# Varying a nanobody against a staphostatin A superfamily protein

The target was a staphostatin A superfamily protein from the Terrabacteria group.

Target sequence: MTQFEIINIIDVNPYSPNSSFLNVLEGNWFPKNFDTAPLKFVFNETMQPSYYCTKLDTNQRTIVLTEKSTLSIVIEICIINPNKIIFNLININAIGASPKMIFER

Starting nanobody, numbered sequentially along its chain: ELQLVESGGGLVQAGGSLTVSCAASGFTFDHYLDHWSRQAPGKERELVATISNQGYAVYADTVKGRFTISRDNAKNTLYLQMNSLKPEDTAMYYCARVDLSSGFLKYWGQGTQVTVSG

The predicted pose of the binder on its target:
């Protein structure tokens, strides 16, 4: 029985032309280089924890999420191709970087 | 060489308004987040507002509706407009820039003091 890490994304500018880029995250994402839970991204649900989408860059193919409750947890998602992402979570108040995790589908 | 310099702090009456500024210089990277944090005496530093270089702004619940973060890209300057100020907003206010490309290196200013008297 597989439990997914659910990441709830709040799009703070949903009428922007770039907002549809969030759709690249659809589907279930499975870890490749770390023994961690698979990811599932959801939108506009009331689940916790929630993340604001604070950057949506179609040229650099990046999505940046900022955790709602303290703003201190930031997730950077780099889209390598339609089936591969790099997921990097940091606490901007902590010293040092977290390891980058590769997820595929 | 990389610098963030805050200014505009001061003493203000409760219910009043104040804008603080953060001038950025020497930065060459373009994948970053800017934010304002504050620290009151005896308390932990807390994030107040974050903005990306695309202008997406988000706020802590304690300041939402009262504070506005903004950028002037031509002047490379970050602003925090603070309205309806309360004594609880008294703190040293720091701007910061987080380089998302280089392992999340963070650059801080020296801070500007905001004091709200009741």
């Amino acid at each position: 029985m597989t439990q997914f890490e659910i990441i709830n994304i709040i799009d703070v500018n949903p009428y922007s032309p770039n907002s549809s880029f969030l759709n690249v995250l659809e589907g279930n994402w499975f870890p490749k280089n770390f023994d961690t839970a698979p990811l599932k991204f959801v939108f506009n649900e009331t689940m916790q924890p929630s993340y604001y989408c604070t950057k949506l860059d179609t040229n650099q193919r990046t999505i940046v999420l900022t955790e709602k409750s303290t703003l201190s947890i930031v997730i950077e998602i780099c889209i390598i191709n339609p089936n591969k992402i790099i997921f990097n979570l940091i606490n901007i108040n902590a010293i040092g970087a977290s390891p980058k995790m590769i997820f595929e589908r | 060489e990389l610098q963030l310099v805050e200014s505009g702090g001061g003493l203000v009456q409760a219910g009043g308004s104040l804008t603080v500024s953060c001038a950025a210089s020497g930065f060459t990277f373009d994948h970053y987040l800017d934010h304002w944090s504050r620290q009151a005496p005896g308390k932990e530093r807390e994030l107040v507002a974050t903005i990306s270089n695309q202008g997406y702004a988000v706020y802590a619940d304690t300041v939402k509706g009262r504070f506005t973060i903004s950028r002037d890209n031509a002047k490379n300057t970050l602003y925090l407009q603070m309205n309806s100020l309360k004594p609880e907003d008294t703190a040293m206010y720091y701007c910061a820039r987080v380089d998302l490309s280089s392992g999340f290196l963070k650059y801080w200013g020296q801070g500007t003091q905001v004091t709200v008297s009741g």

All structures and binding effects described here were computed, and none was measured.

## Round 1

The binder received leucine in place of Asp30, which grazed target Lys55, and isoleucine in place of Leu100, which rested on target Val64. Predicted affinity was far lower, so the starting nanobody remained the working design. The variant could not be placed reliably on the target, leaving the cause unclear.

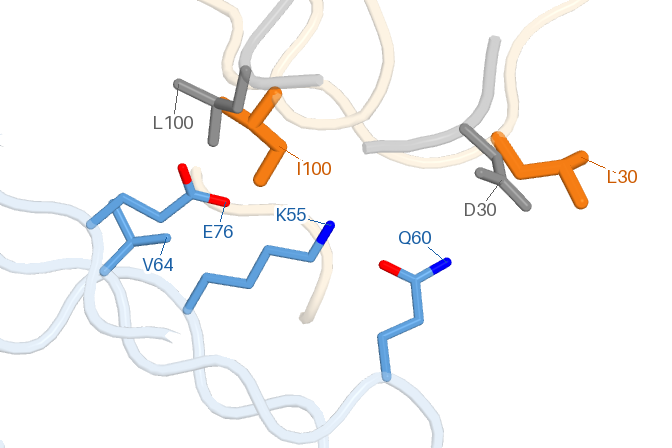
Leu30 and Ile100 are laid onto the earlier pose near target Lys55 and Val64, with old side chains gray, new ones orange and target residues blue. These views use one predicted model apiece and draw its polar contacts as dashes; a bond that most other predictions lack is treated as absent in the text.

## Round 2

Isoleucine went in place of Tyr56, a CDR2 residue lying against target Val12, Asn13 and Thr54. The calculation favored this mutation, and it entered the working design. Ile56 kept the Val12 and Thr54 contacts but lost Asn13, suggesting that a compact nonpolar side chain was enough for this patch.

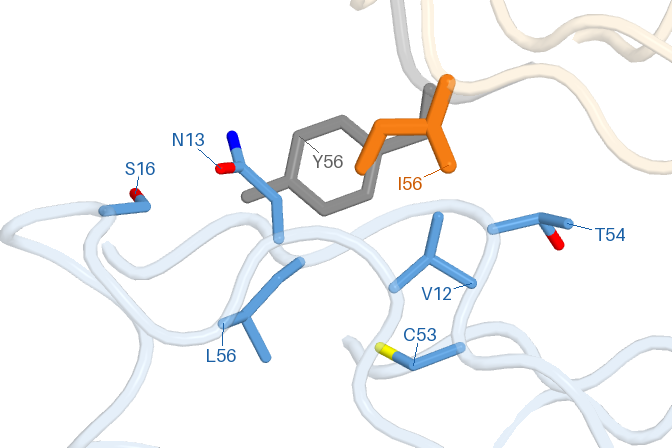
Isoleucine replaces Tyr56 near target Val12, Asn13 and Thr54.

## Round 3

This round put tyrosine in place of Leu33, which touched target Val74, and threonine in place of Ser52, which hydrogen-bonded to the backbone of target Thr54 and leaned on Lys55. The pair was predicted to bind far worse and was dropped. No dependable pose emerged, although either larger side chain might have crowded the target's strands.

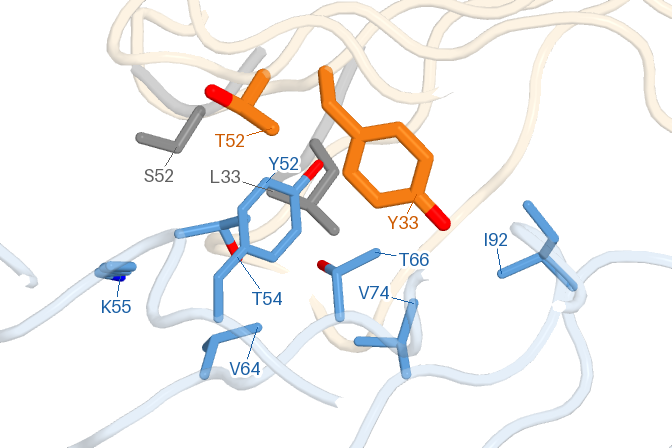
Tyrosine replaces Leu33 and threonine replaces Ser52 near target Thr54, Lys55 and Val74.

## Round 4

CDR2 took tryptophan in place of Gln54 and glycine in place of Tyr59. The glutamine had lain against target Lys55 and hydrogen-bonded to the Leu56 backbone, while the tyrosine only brushed target Leu71. The calculation strongly disfavored the variant, and neither mutation was kept. Its placement was too uncertain for contacts to explain why.

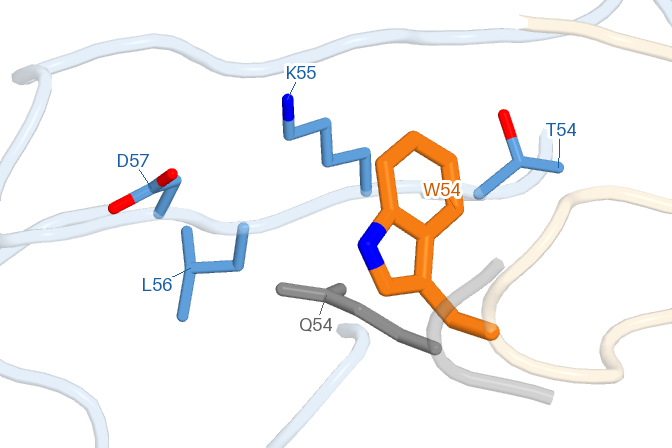
Tryptophan replaces Gln54 beside target Lys55, Leu56 and Asp57.

## Round 5

The mutations were aspartate in place of Asn53, which hydrogen-bonded to target Lys55, and glycine in place of Phe104, which sat against target Gly96 and Ala97. Predicted affinity was higher, and both were carried forward.

Asp53 formed a salt bridge with Lys55. Gly104 made only glancing contacts, but binder Gly103 gained a backbone-to-backbone hydrogen bond with target Ser98, and binder Leu105 settled against Gly96 and Ala97. Charge pairing, a better-seated CDR3 or both may have helped.

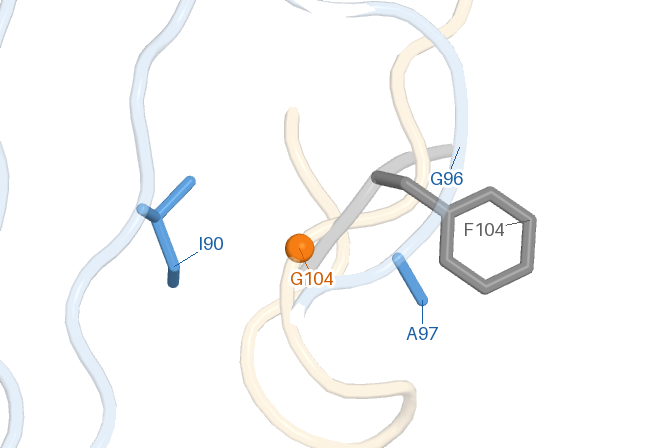
Glycine replaces Phe104 near target Ile90, Gly96 and Ala97.

## Round 6

Glutamate went in place of both Gln54, the partner of target Lys55 and Leu56, and Leu100, which touched target Val64. This much poorer predicted binder was set aside. There was no trustworthy pose, though a charge beside nonpolar Val64 could have been costly.

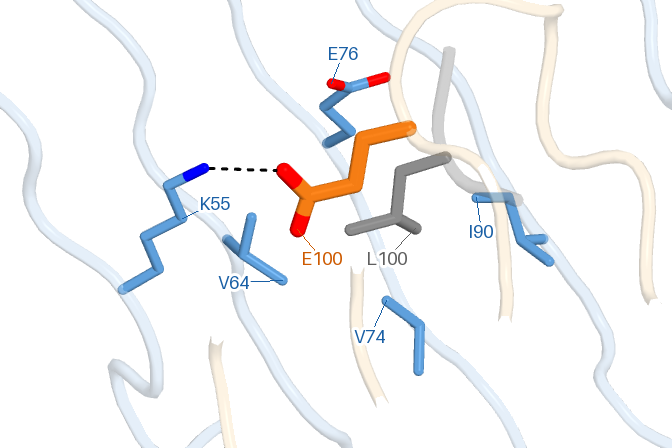
Glutamate replaces Leu100 near target Val64, Val74 and Glu76.

## Round 7

Lysine was tried in place of Ser52, which nestled against target Thr54 and hydrogen-bonded to its backbone. Predicted affinity fell sharply, so serine stayed. The complex could not be modelled with confidence. A long, positive side chain probably suited neither the space nor the nearby target Lys55.

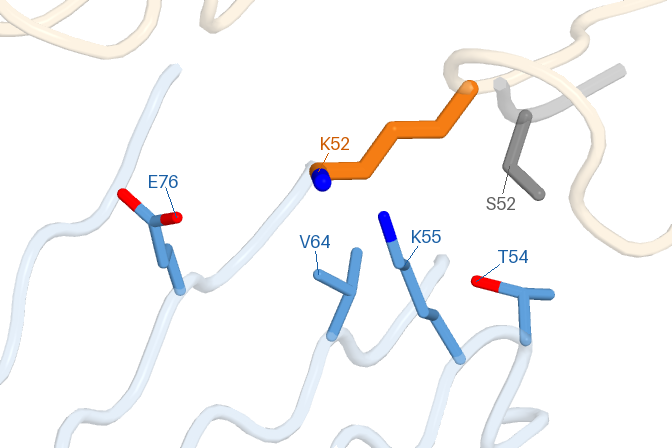
Lysine replaces Ser52 near target Thr54 and Lys55.

## Round 8

The binder took glycine in place of Gln54, which engaged target Lys55 and Leu56, and alanine in place of Gly103, whose backbone bonded to that of target Ser98. Predicted to bind far worse, the variant was discarded.

Gly54 held no stable contact, Ala103 touched target Ala97 instead of bonding to Ser98, and binder Leu105 lost target Gly96. The disturbance in either loop could have been responsible.

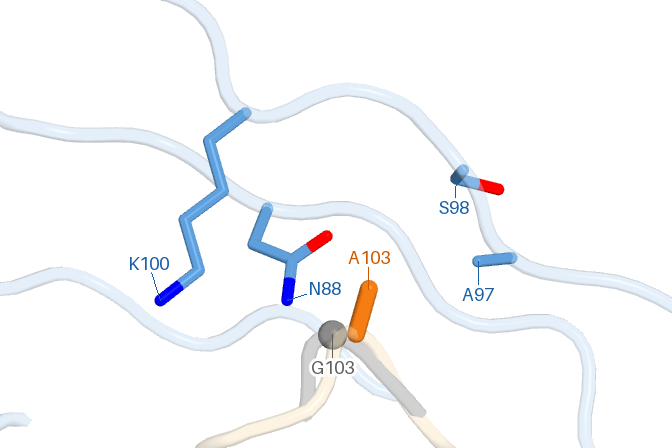
Alanine replaces Gly103 near target Ala97 and Ser98.

## Round 9

CDR1 received tryptophan in place of Tyr32, which skimmed target Lys55, and aspartate in place of Leu33, which met target Val74. The pair was heavily disfavored by the calculation and was not kept.

Trp32 found no lasting partner, Asp33 scarcely reached target Val64, and binder Leu105 left target Gly96 and Ala97. Exchanging a hydrophobic contact for a charge plausibly contributed.

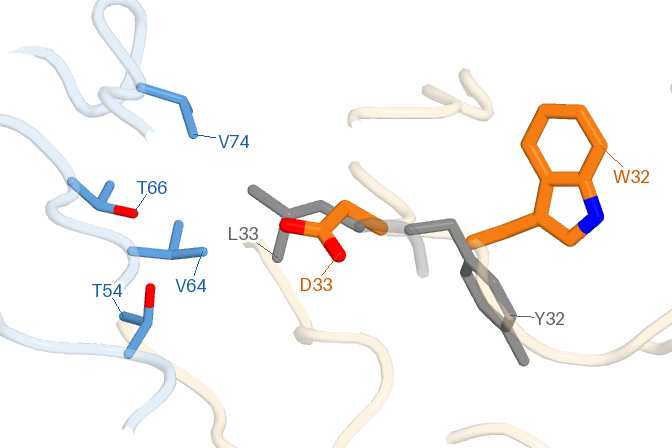
Tryptophan replaces Tyr32 and aspartate replaces Leu33, shown with target Val64 and Val74.

## Round 10

Leucine went in place of His31, which hydrogen-bonded to target Lys55 and Glu76, and isoleucine in place of Leu33, next to target Val74. Predicted affinity was much lower, and the working design stood.

Leu31 still touched Lys55, but its side chain could not hydrogen-bond. Ile33 only grazed the target, and binder Trp108 lost target Ile92. Missing polar bonds and altered branching were both possible causes.

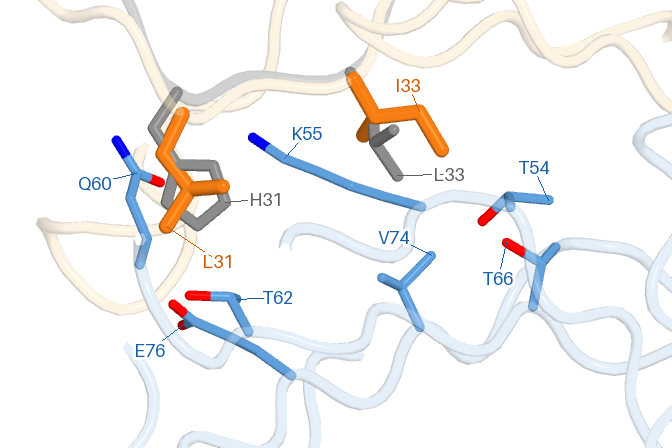
Leucine replaces His31 and isoleucine replaces Leu33 near target Lys55, Val74 and Glu76.

## Round 11

This round put tyrosine in place of Asp30, at the fringe of target Lys55, and isoleucine in place of His35, which contacted target Ile92. The variant was a better predicted binder and became the working design.

Tyr30 remained peripheral, and Ile35 still met Ile92. A nonpolar partner may have suited Ile92 better than histidine did, but the similar contacts did not establish which mutation helped.

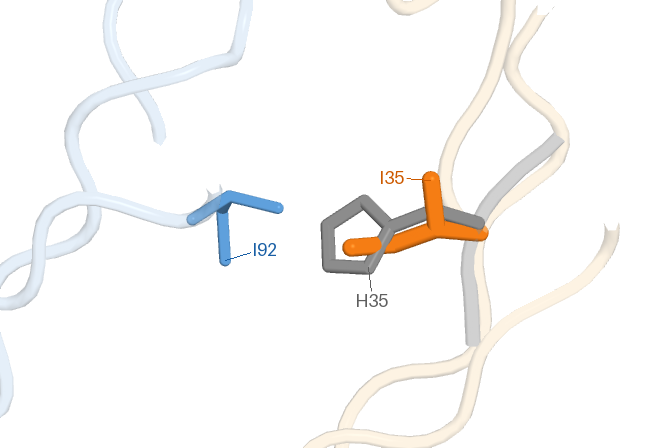
Isoleucine replaces His35 beside target Ile92.

## Round 12

CDR3 took arginine in place of Gly104, which lightly touched target Ile90 and Gly96, and serine in place of Lys106. The lysine had lain on target Ile92 and hydrogen-bonded to the backbones of Asn91, Ala94 and Gly96. The calculation strongly disfavored the pair, which was dropped.

Arg104 bonded to the Gly96 backbone, but Ser106 hardly reached Ile92, and binder Gly103 lost its bond to target Ser98. Serine was probably too short to hold this target loop as lysine had.

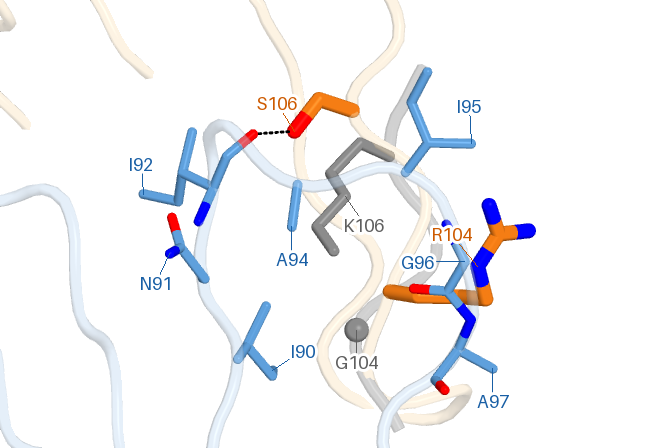
Arginine replaces Gly104 and serine replaces Lys106 near target Asn91, Ile92 and Gly96.

## Round 13

Leucine in place of His31, the hydrogen-bond partner of target Lys55 and Glu76, was combined with proline in place of Gly103, the partner of target Ser98. Predicted affinity dropped steeply, and neither was retained.

Leu31 merely brushed Lys55. Pro103 met target Asn88 and Lys100 without the Ser98 bond, and binder Leu105 lost its hold. Proline's rigid backbone may have reshaped CDR3, compounding the loss of the histidine's bonds.

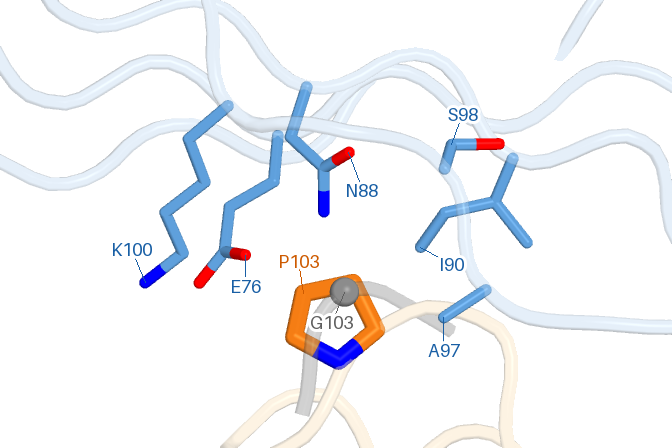
Proline replaces Gly103 near target Asn88, Ser98 and Lys100.

## Round 14

The mutations were isoleucine in place of Gln54, which engaged target Lys55 and Leu56, and tryptophan in place of Val58, which sat among target Tyr52, Thr54 and Thr66. The result was a far poorer predicted binder and was set aside. No reliable pose was available to explain it.

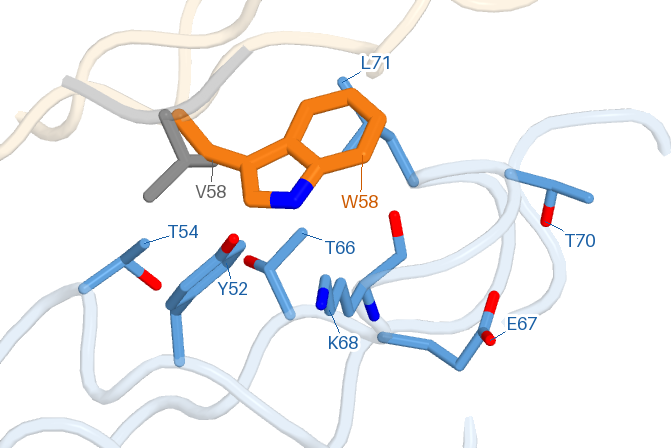
Tryptophan in place of Val58 is laid onto the earlier pose near target Tyr52, Thr54 and Thr66.

## Round 15

Arginine alone went in place of Leu33, the neighbor of target Val74. The variant was predicted to bind much worse, so leucine stayed.

Arg33 hydrogen-bonded to target Thr54 and Thr66, but the Val74 contact vanished. Binder Ser52 no longer pressed against Thr54, and binder Gln54 lost its bond to target Leu56. The new bonds apparently could not repay the lost packing and the disturbance of CDR2.

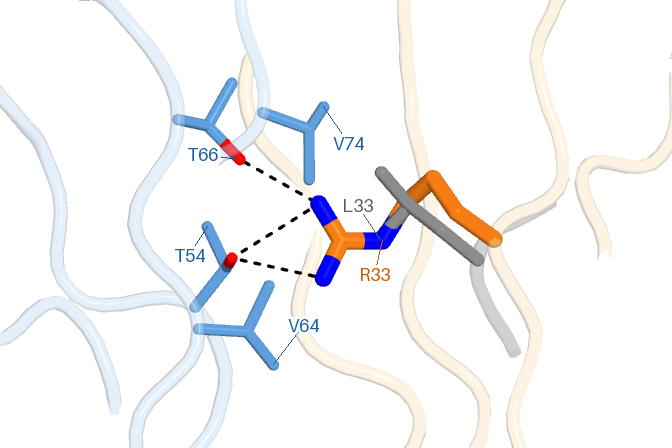
Arginine replaces Leu33 near target Thr54, Thr66 and Val74.

## Round 16

Tryptophan in place of Gln54, which touched target Lys55 and bonded to the Leu56 backbone, was now tested alone. Predicted affinity was lower, and glutamine was kept.

Trp54 spread over target Lys55, Leu56 and Asp57 without the hydrogen bond, suggesting that broader contact did not compensate. The milder loss than in round 4 hinted that glycine at binder position 59 had added a cost, although the working design had since changed.

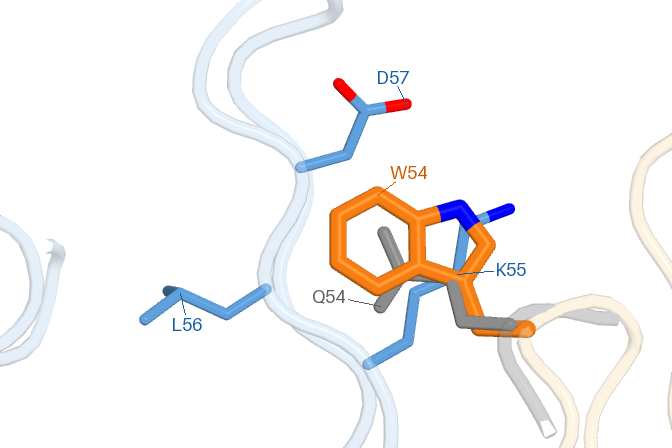
Tryptophan replaces Gln54 against target Lys55, Leu56 and Asp57.

## Round 17

Phenylalanine went in place of both Val58, which contacted target Tyr52, Thr54 and Thr66, and Leu100, which contacted target Val64. The pair was strongly disfavored by the calculation and was discarded.

Phe100 reached target Val64, Val74, Glu76 and Ile90, but Phe58 lost Thr66. The hydrogen bonds from binder Lys64 to target Tyr52 and from binder Gly103 to target Ser98 also disappeared. The added bulk may have wedged the surfaces apart.

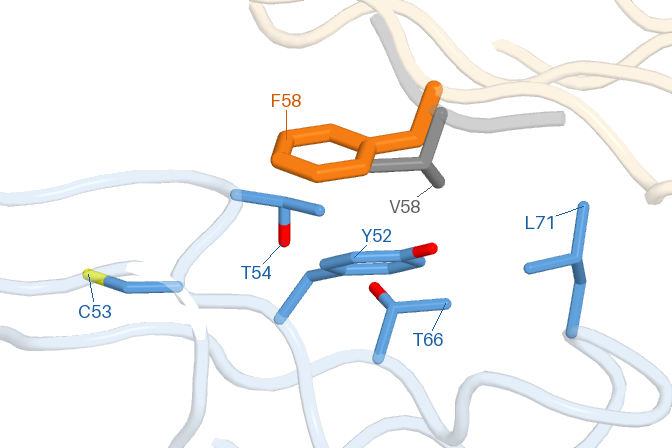
Phenylalanine replaces Val58 near target Tyr52, Thr54 and Thr66.

## What the predictions favored

The best design came from round 11 and was predicted to bind far better than the start. It carried Tyr30, Ile35, Asp53, Ile56 and Gly104, of which only Ile56 was tested alone.

Final sequence: ELQLVESGGGLVQAGGSLTVSCAASGFTFYHYLDIWSRQAPGKERELVATISDQGIAVYADTVKGRFTISRDNAKNTLYLQMNSLKPEDTAMYYCARVDLSSGGLKYWGQGTQVTVSG

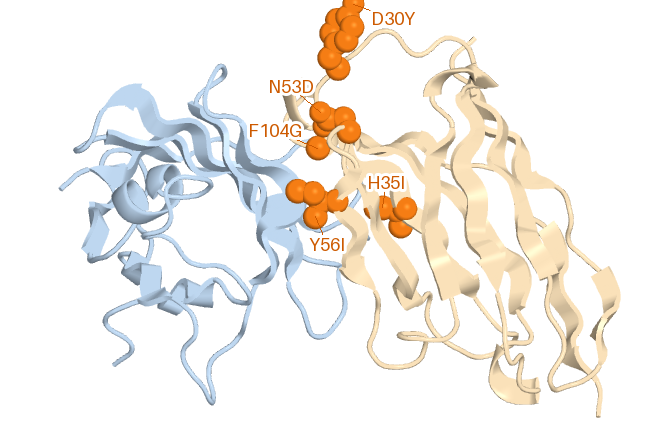
The final complex shows the target in pale blue and the binder in pale orange, with side chains that differ from the start as orange spheres.

Around target Thr54, Lys55, Leu56 and Glu76, the predictions favored polar binder residues: hydrogen-bonding His31 and Gln54, small Ser52 and negatively charged Asp53. Nonpolar contacts suited medium-sized aliphatic side chains, with binder Leu33 on target Val74, Leu100 on Val64, Ile35 and Leu47 on Ile92, and Ile56 and Val58 on Thr54. Along the target's stretch from Asn91 to Ser98, the favored CDR3 combined flexible Gly103 and Gly104, nonpolar Leu105 and the long hydrogen-bond donor Lys106.

The predictions argued against long, charged side chains at binder positions 33 and 52, and against trading the Gln54 hydrogen bond for bulk. Paired mutations also cautioned against aromatic rings at 58 and 100 and against replacing His31, Gly103 or Lys106. New contacts generally did not raise predicted affinity when they came at the expense of existing hydrogen bonds to the target's backbone.